# Fitting a minibinder to the helices of RaiA

An arginine juts from a helix of RaiA, the ribosome-associated translation inhibitor from the Patescibacteria group. More basic side chains surround it, and a hydrophobic patch lies alongside. This surface is the target for a 72-residue minibinder.

Target sequence: MHVIVQSKTFAVTEALRAFVEKHLSRLFRRKTRISQIIVYLESVPKRKNDLHATSAKIYIDLPGRNIVVQEKAEDLYLAIIQAAHSAARKLRKVKEKRMNNHVPRWAFVPEYKE

Starting binder: SIIEELKRAVEEAERTGDKEAIDDAMIVAFEALVELEGNPEVKRIGKRLVATIRRYGINRPVAKFLEKLLNQ

Modelled complex:
């Protein structure tokens, strides 16, 4: 399972990258069908208390579909945790559905150009 | 089981107060909340984790988020 961490608004430090990679790998350790997780992080300098100053968007690449979630928070750590939780819940819902439709399992995921 | 993993992770976090142990316990707690939605033992153990996070003064905003989910 590959975890890719990117940001358009700040340089992702090794410590932050390691944190995100470790926690997402552990959170999804029982989901062996995940080939790749892409995490987009955004943090905008605050002028006052801004409850949406940070953002975490998570793309999860699965056979047959993708999961996309986004959460905003005052704190980047919280945004990451909220997004990971939302992604885990969506993944559980996908597992519970019973559908006979076999959709092609991939498309290029939109991502920031760098 | 997820409940046994959660119990062990929370006990380690309680014992050590290490940031890594607390982070690990939080991840197992969030997984357990998703997989065993509404489970009273997950809620009980999760509340122990919230208390541990607050005792060691680490990750206050995450403790509030976890507590919100446990009270649903």
């Amino acid at each position: 399972m590959h975890v890719i961490v990117q940001s358009k608004t700040f340089a992702v430090t090794e410590a932050l990258r390691a944190f995100v990679e470790k926690h997402l790998s552990r959170l999804f350790r029982r989901k062996t069908r995940i080939s790749q997780i892409i995490v987009y992080l955004e943090s905008v300098p605050k002028r006052k208390n801004d409850l949406h100053a940070t953002s975490a968007k998570i793309y999860i690449d699965l056979p047959g579909r993708n999961i996309v979630v986004q959460e905003k928070a005052e704190d980047l750590y919280l945004a990451i945790i909220q997004a990971a939780h939302s992604a885990a819940r969506k993944l559980r819902k996908v597992k519970e559905k019973r559908m006979n439709n076999h959709v092609p399992r991939w498309a290029f995921v939109p991502e920031y150009k760098e | 089981s997820i409940i046994e993993e959660l119990k062990r992770a929370v006990e380690e976090a309680e014992r050590t107060g290490d940031k890594e142990a607390i982070d690990d316990a939080m991840i197992v707690a969030f997984e357990a909340l998703v997989e065993l939605e509404g489970n009273p033992e997950v809620k009980r153990i999760g509340k122990r984790l919230v208390a541990t996070i607050r005792r060691y003064g680490i990750n206050r905003p995450v403790a509030k988020f976890l507590e919100k989910l446990l009270n649903q």

Every structure and outcome here is computed, with nothing measured in a lab. Each round mutates the template, meaning the best design so far. Mutated residues always belong to the binder, and the partners they touch belong to the target.

## The hydrophobic patch and its edges

Problem: Round 1 changes methionine 26, which has no steady partner, to leucine, and phenylalanine 30, resting on target Ile81 and His85, to methionine. Which way, if any, does binding move?

Solution: Upward, in the prediction, and this becomes the template. Leu26 reaches Ile81 while Met30 keeps both partners. The pair may fit the patch better, though neither earns separate credit.

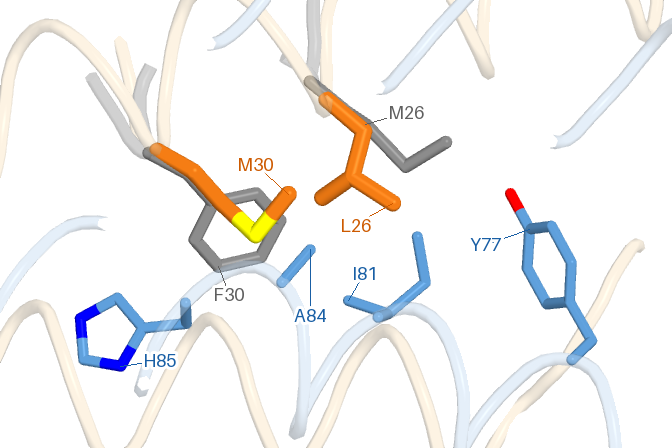
Methionine 26 to leucine and phenylalanine 30 to methionine near Ile81 and His85, with old side chains gray, new ones orange and target residues blue. Here and below, any dashes link polar atoms that lie close in one sampled model; the discussion ignores those that don't recur across predictions.

Problem: Round 2 changes valine 34, against target Ala88, Arg89 and Arg92, to leucine, and leucine 69, against His85, to isoleucine. Is this an improvement?

Solution: No, predicted binding is about the same, so the template stays. Leu34 keeps only Ala88, and Ile69 holds His85. Contacts gained elsewhere may offset the losses.

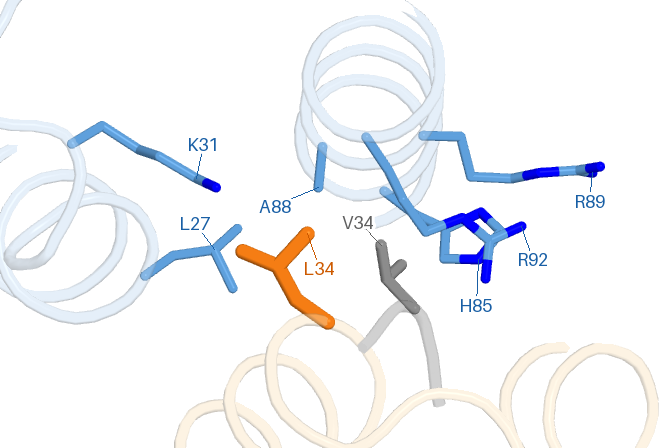
Valine 34 to leucine near target Ala88, Arg89 and Arg92.

Problem: Round 3 changes leucine 26 (on Ile81) to valine, glutamate 35 (paired with Lys31) to isoleucine, and phenylalanine 65 (on Leu78, Ile81, Gln82 and His85) to methionine. Are they worth keeping?

Solution: No, modelled binding declines sharply. Val26 retains Ile81, but Ile35 forfeits the salt bridge and Met65 loses His85. Either loss could matter.

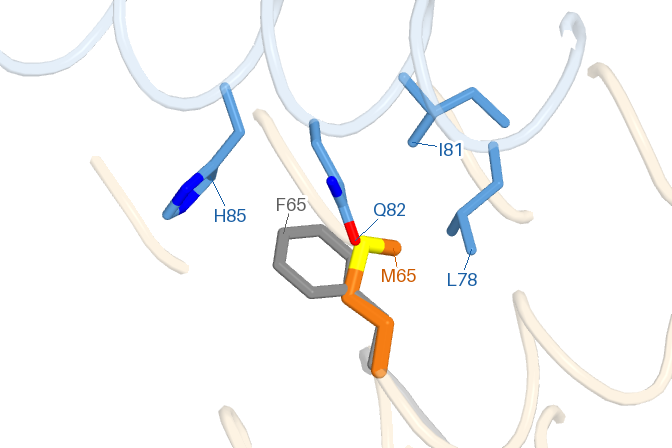
Phenylalanine 65 to methionine near target Leu78 and His85.

Problem: Round 4 changes isoleucine 27 (on His23, Arg26 and Leu27) to threonine, and leucine 69 (on His85) to tyrosine. Favorable or unfavorable?

Solution: Strongly unfavorable, as computed. Both keep their partners and add hydrogen bonds to the histidines, while binder Leu26 leaves Ile81. Burying hydroxyl groups may cost more than those bonds repay.

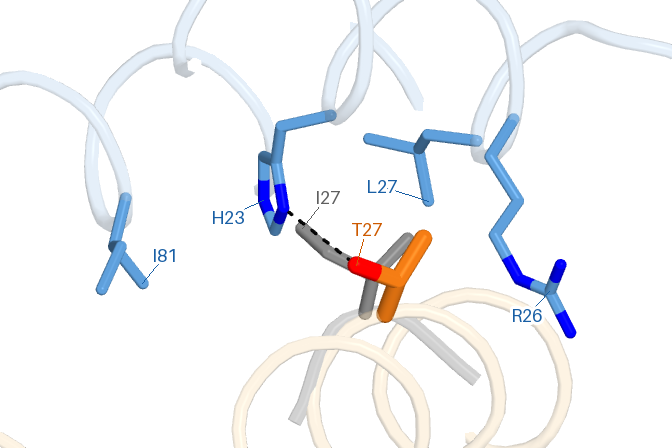
Isoleucine 27 to threonine near target His23, Arg26 and Leu27.

## The basic ridge

Problem: Round 5 changes glutamate 5 (paired with Arg29 and Arg30) to aspartate, aspartate 24 (paired with Lys22) to histidine, and leucine 26 (on Ile81) to asparagine. True or false: this outperforms the template.

Solution: False, it is predicted to fall far short. Asp5 bridges Arg26 and Arg29, His24 leans on His23, and Asn26 has no steady partner. Losing both a charge pair and hydrophobic packing probably hurts.

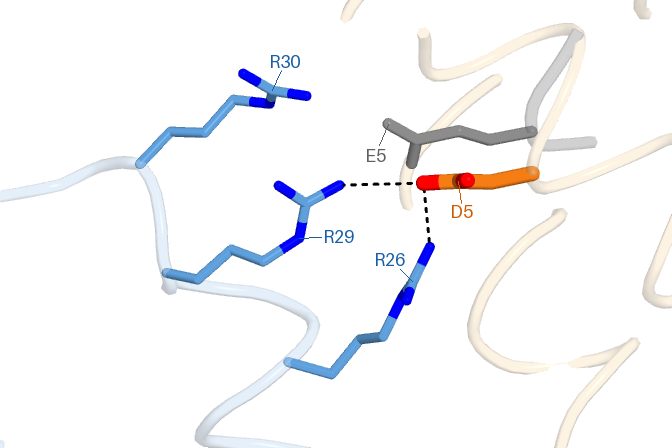
Glutamate 5 to aspartate near target Arg26, Arg29 and Arg30.

Problem: Round 6 changes glutamate 31 (paired with Arg29 and Arg30) to glutamine, and proline 61 (on Glu74) to valine. Should we expect a boost?

Solution: No, expect a steep decline. Gln31 rests on target Leu27, and Val61 meets Asp75 and Leu78. The lost salt bridges are plausible culprits, though replacing proline may contribute.

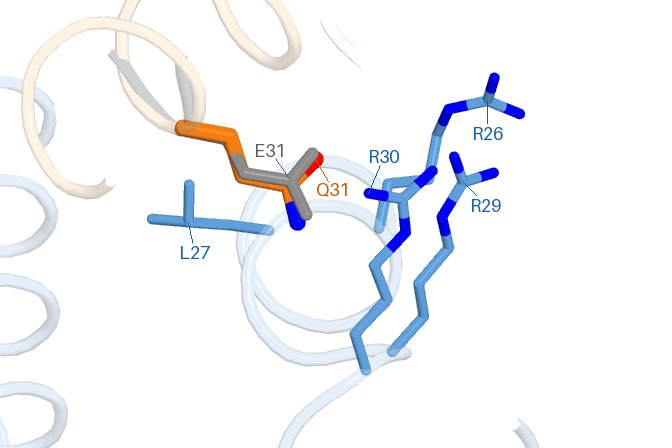
Glutamate 31 to glutamine near target Leu27, Arg29 and Arg30.

Problem: Round 7 changes isoleucine 2 (grazing Arg30) to methionine, glutamate 5 (paired with Arg29 and Arg30) to arginine, and glutamate 20 (paired with Lys22) to aspartate. Where does binding go?

Solution: Far downward, by prediction. Met2 has no steady contact, Asp20 only brushes Lys22, and binder Glu31 loses its bridges. Arg5 sits beside two target arginines, suggesting repulsion.

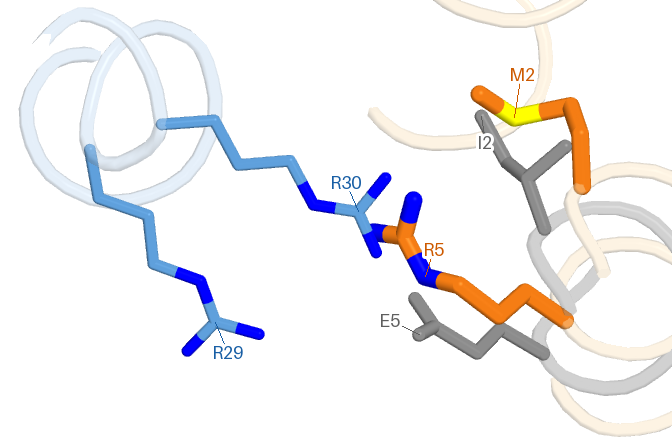
Glutamate 5 to arginine and isoleucine 2 to methionine near target Arg29 and Arg30.

Problem: Round 8 changes aspartate 24 (paired with Lys22) to methionine, and leucine 26 (on Ile81) to tyrosine. Does binding improve?

Solution: No, it is a predicted regression. Met24 merely skims Lys22, and Tyr26 keeps Ile81. Binder Asp23 and Val62 both lose Tyr77, perhaps crowded by the new ring.

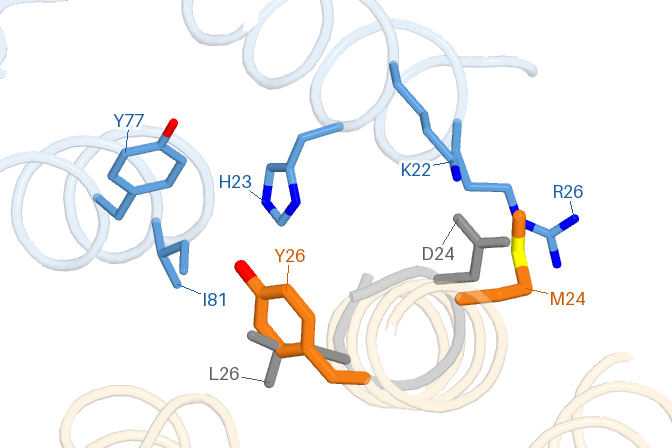
Aspartate 24 to methionine and leucine 26 to tyrosine near target Lys22, Tyr77 and Ile81.

Problem: Round 9 changes isoleucine 27 (on His23, Arg26 and Leu27) to glutamine, glutamate 31 (paired with Arg29 and Arg30) to alanine, and phenylalanine 65 (on the patch around Ile81) to tryptophan. Are these worth adopting?

Solution: No, computed binding drops heavily. Trp65 keeps the same partners, but Gln27 loses target Leu27 and Ala31 cannot form salt bridges, which may explain the drop.

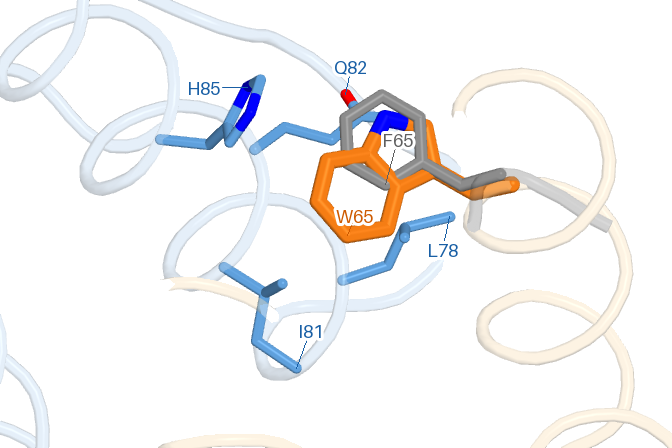
Phenylalanine 65 to tryptophan near target Ile81 and His85.

Problem: Round 10 changes only glutamate 31, paired with Arg29 and Arg30, to aspartate. Is that favorable or unfavorable?

Solution: Unfavorable, in the model. Asp31 bridges only Arg30, so the shorter acid apparently lacks reach in this pose.

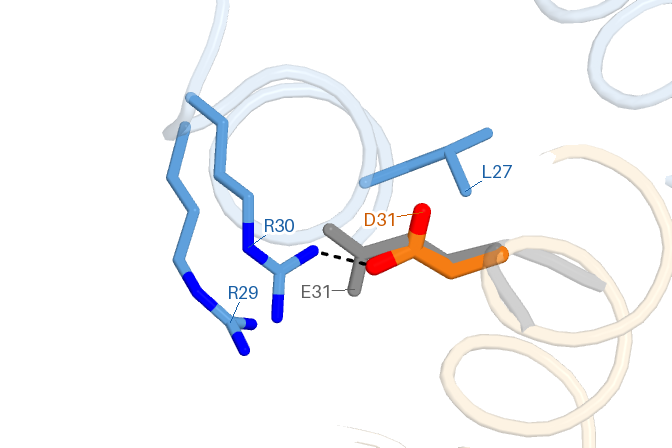
Glutamate 31 to aspartate near target Arg29 and Arg30.

Problem: Round 11 changes the same arginine-paired glutamate 31 to leucine. True or false: this beats the template.

Solution: False, it is predicted to underperform. Leu31 settles against target Leu27, but that packing seems a poor substitute for the salt bridges.

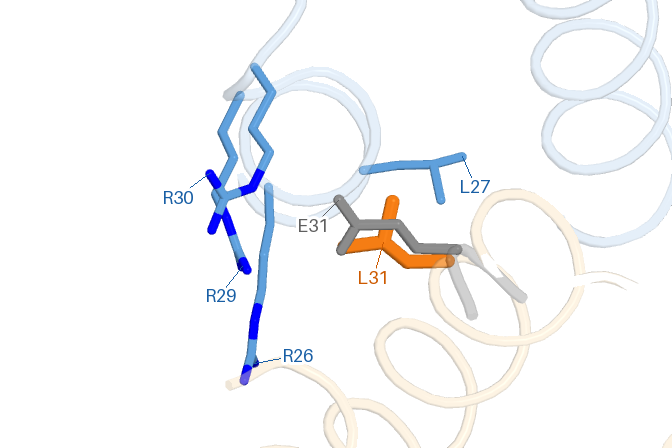
Glutamate 31 to leucine near target Leu27, Arg29 and Arg30.

## Along the binder's second helix

Problem: Round 12 changes valine 34, against Ala88, Arg89 and Arg92, to alanine. Should we expect stronger binding?

Solution: Yes, a boost is predicted, and the template takes it. Ala34 keeps Ala88, Arg89 and the backbone hydrogen bond to Arg92, which binder Glu35 now also touches. A smaller side chain may let the helix settle.

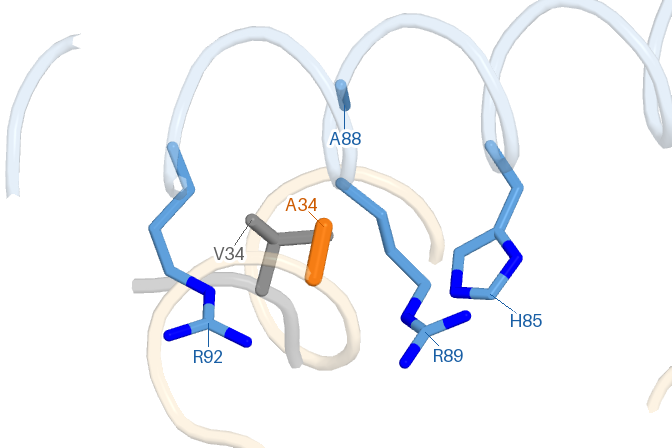
Valine 34 to alanine near target Ala88, Arg89 and Arg92.

Problem: Round 13 changes alanine 9 (no steady partner) to lysine, aspartate 23 (on Phe19 and Tyr77) to glutamate, and glutamate 31 (on Leu27, Arg29 and Arg30) to aspartate. Which way does binding move?

Solution: Upward, as modelled, and all three enter the template. The pose shifts: Asp31 bridges Arg26 and Arg29, and binder Ile27 gains Phe19, Lys22 and Arg26. Glu23 keeps its partners, and Lys9 finds none. Aspartate 31 hurt on its own, so its value probably depends on the accompanying mutations and pose.

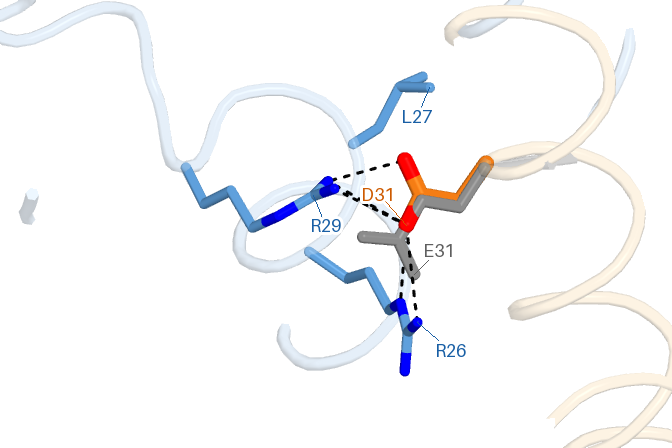
Glutamate 31 to aspartate near target Arg26 and Arg29, with the old binder laid onto the new pose.

Problem: Round 14 changes glutamate 23 (on Phe19 and Tyr77) to aspartate, methionine 30 (on His23 and Ile81) to phenylalanine, and aspartate 31 (paired with Arg26 and Arg29) to glutamate. Is this an improvement?

Solution: No, predicted binding regresses. Phe30 and Glu31 keep the same partners, but Asp23 loses its packing and hydrogen bond with Tyr77. Reach may matter there, although contacts elsewhere also disappear.

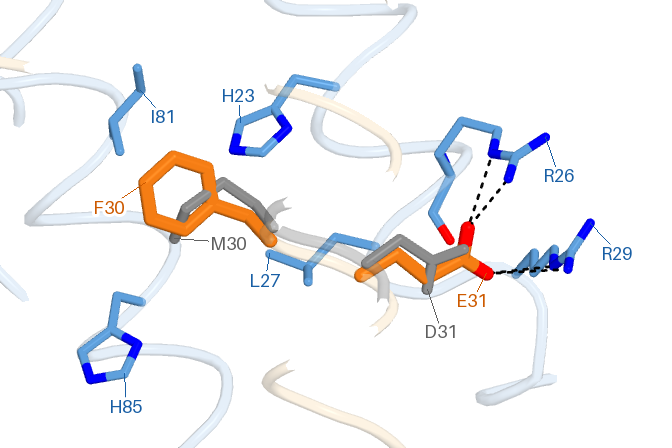
Aspartate 31 to glutamate and methionine 30 to phenylalanine near target Arg26, Arg29 and Ile81.

## Along the binder's fourth helix

Problem: Round 15 changes valine 28 (on Arg26) to glutamate, and phenylalanine 65 (on Leu78, Ile81, Gln82 and His85) to threonine. Is the pair worth keeping?

Solution: No, predicted binding falls sharply. The binder cannot be placed reliably, so its new contacts are unknown. Removing the ring that covers the patch is a plausible cause.

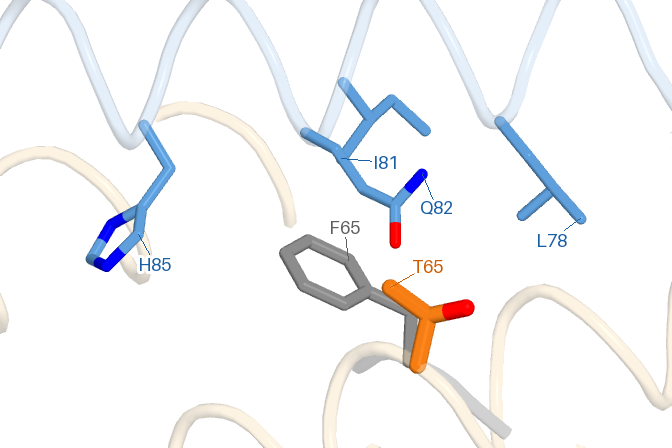
Phenylalanine 65 to threonine near target Leu78, Ile81 and His85.

Problem: Round 16 changes valine 62, nestled against Tyr77, Leu78 and Ile81, to threonine. Favorable or unfavorable?

Solution: Strongly unfavorable in the prediction, which yields no trustworthy pose. Threonine is about valine's size, so the likely trouble is a hydroxyl in a hydrophobic spot.

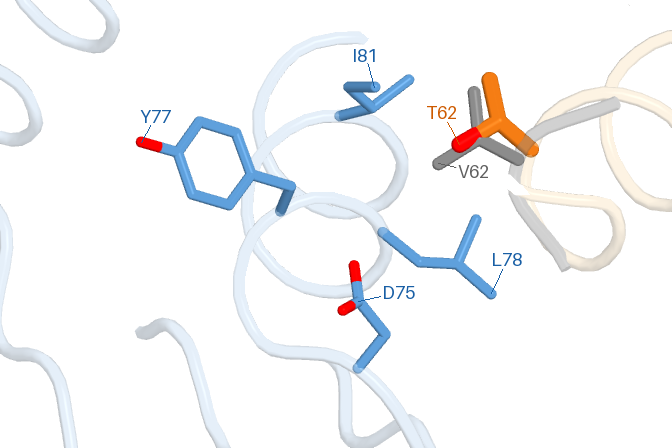
Valine 62 to threonine near target Tyr77, Leu78 and Ile81.

## The whole interface

The best design comes from round 13 and is predicted to bind far better than the start. It carries Lys9, Glu23, Leu26, Met30, Asp31 and Ala34.

Final binder: SIIEELKRKVEEAERTGDKEAIEDALIVAMDALAELEGNPEVKRIGKRLVATIRRYGINRPVAKFLEKLLNQ

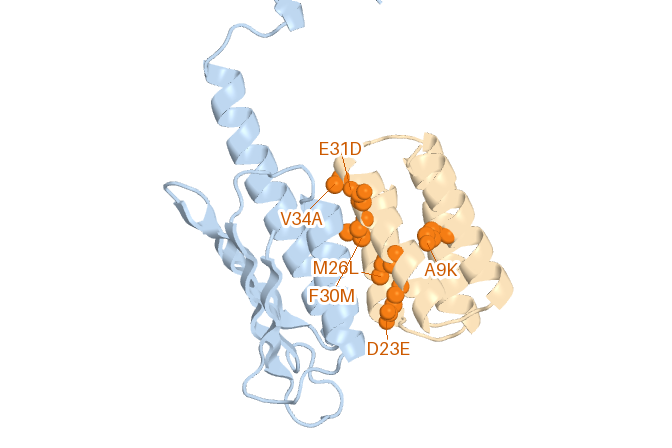
The final complex, with the target pale blue, the binder pale orange and side chains that differ from the start as orange spheres.

The predictions favor a hydrophobic center, with binder Ile27 and Met30 around target His23, and Val62, Phe65 and Leu69 along the patch from target Tyr77 to His85. Val62 has the clearest evidence, having been tested alone. At binder position 34, small alanine does best of the residues tried.

Around that center, they favor acids. Binder Glu5, Asp24, Asp31 and Glu35 face the ridge of target Lys22, Arg26, Arg29 and Arg30, while binder Glu23 hydrogen-bonds to Tyr77. The best acid length appears to depend on the pose. The models argue against polar substitutions in the center, neutral replacements for the ridge-facing acids, and positive charge beside the target's arginines.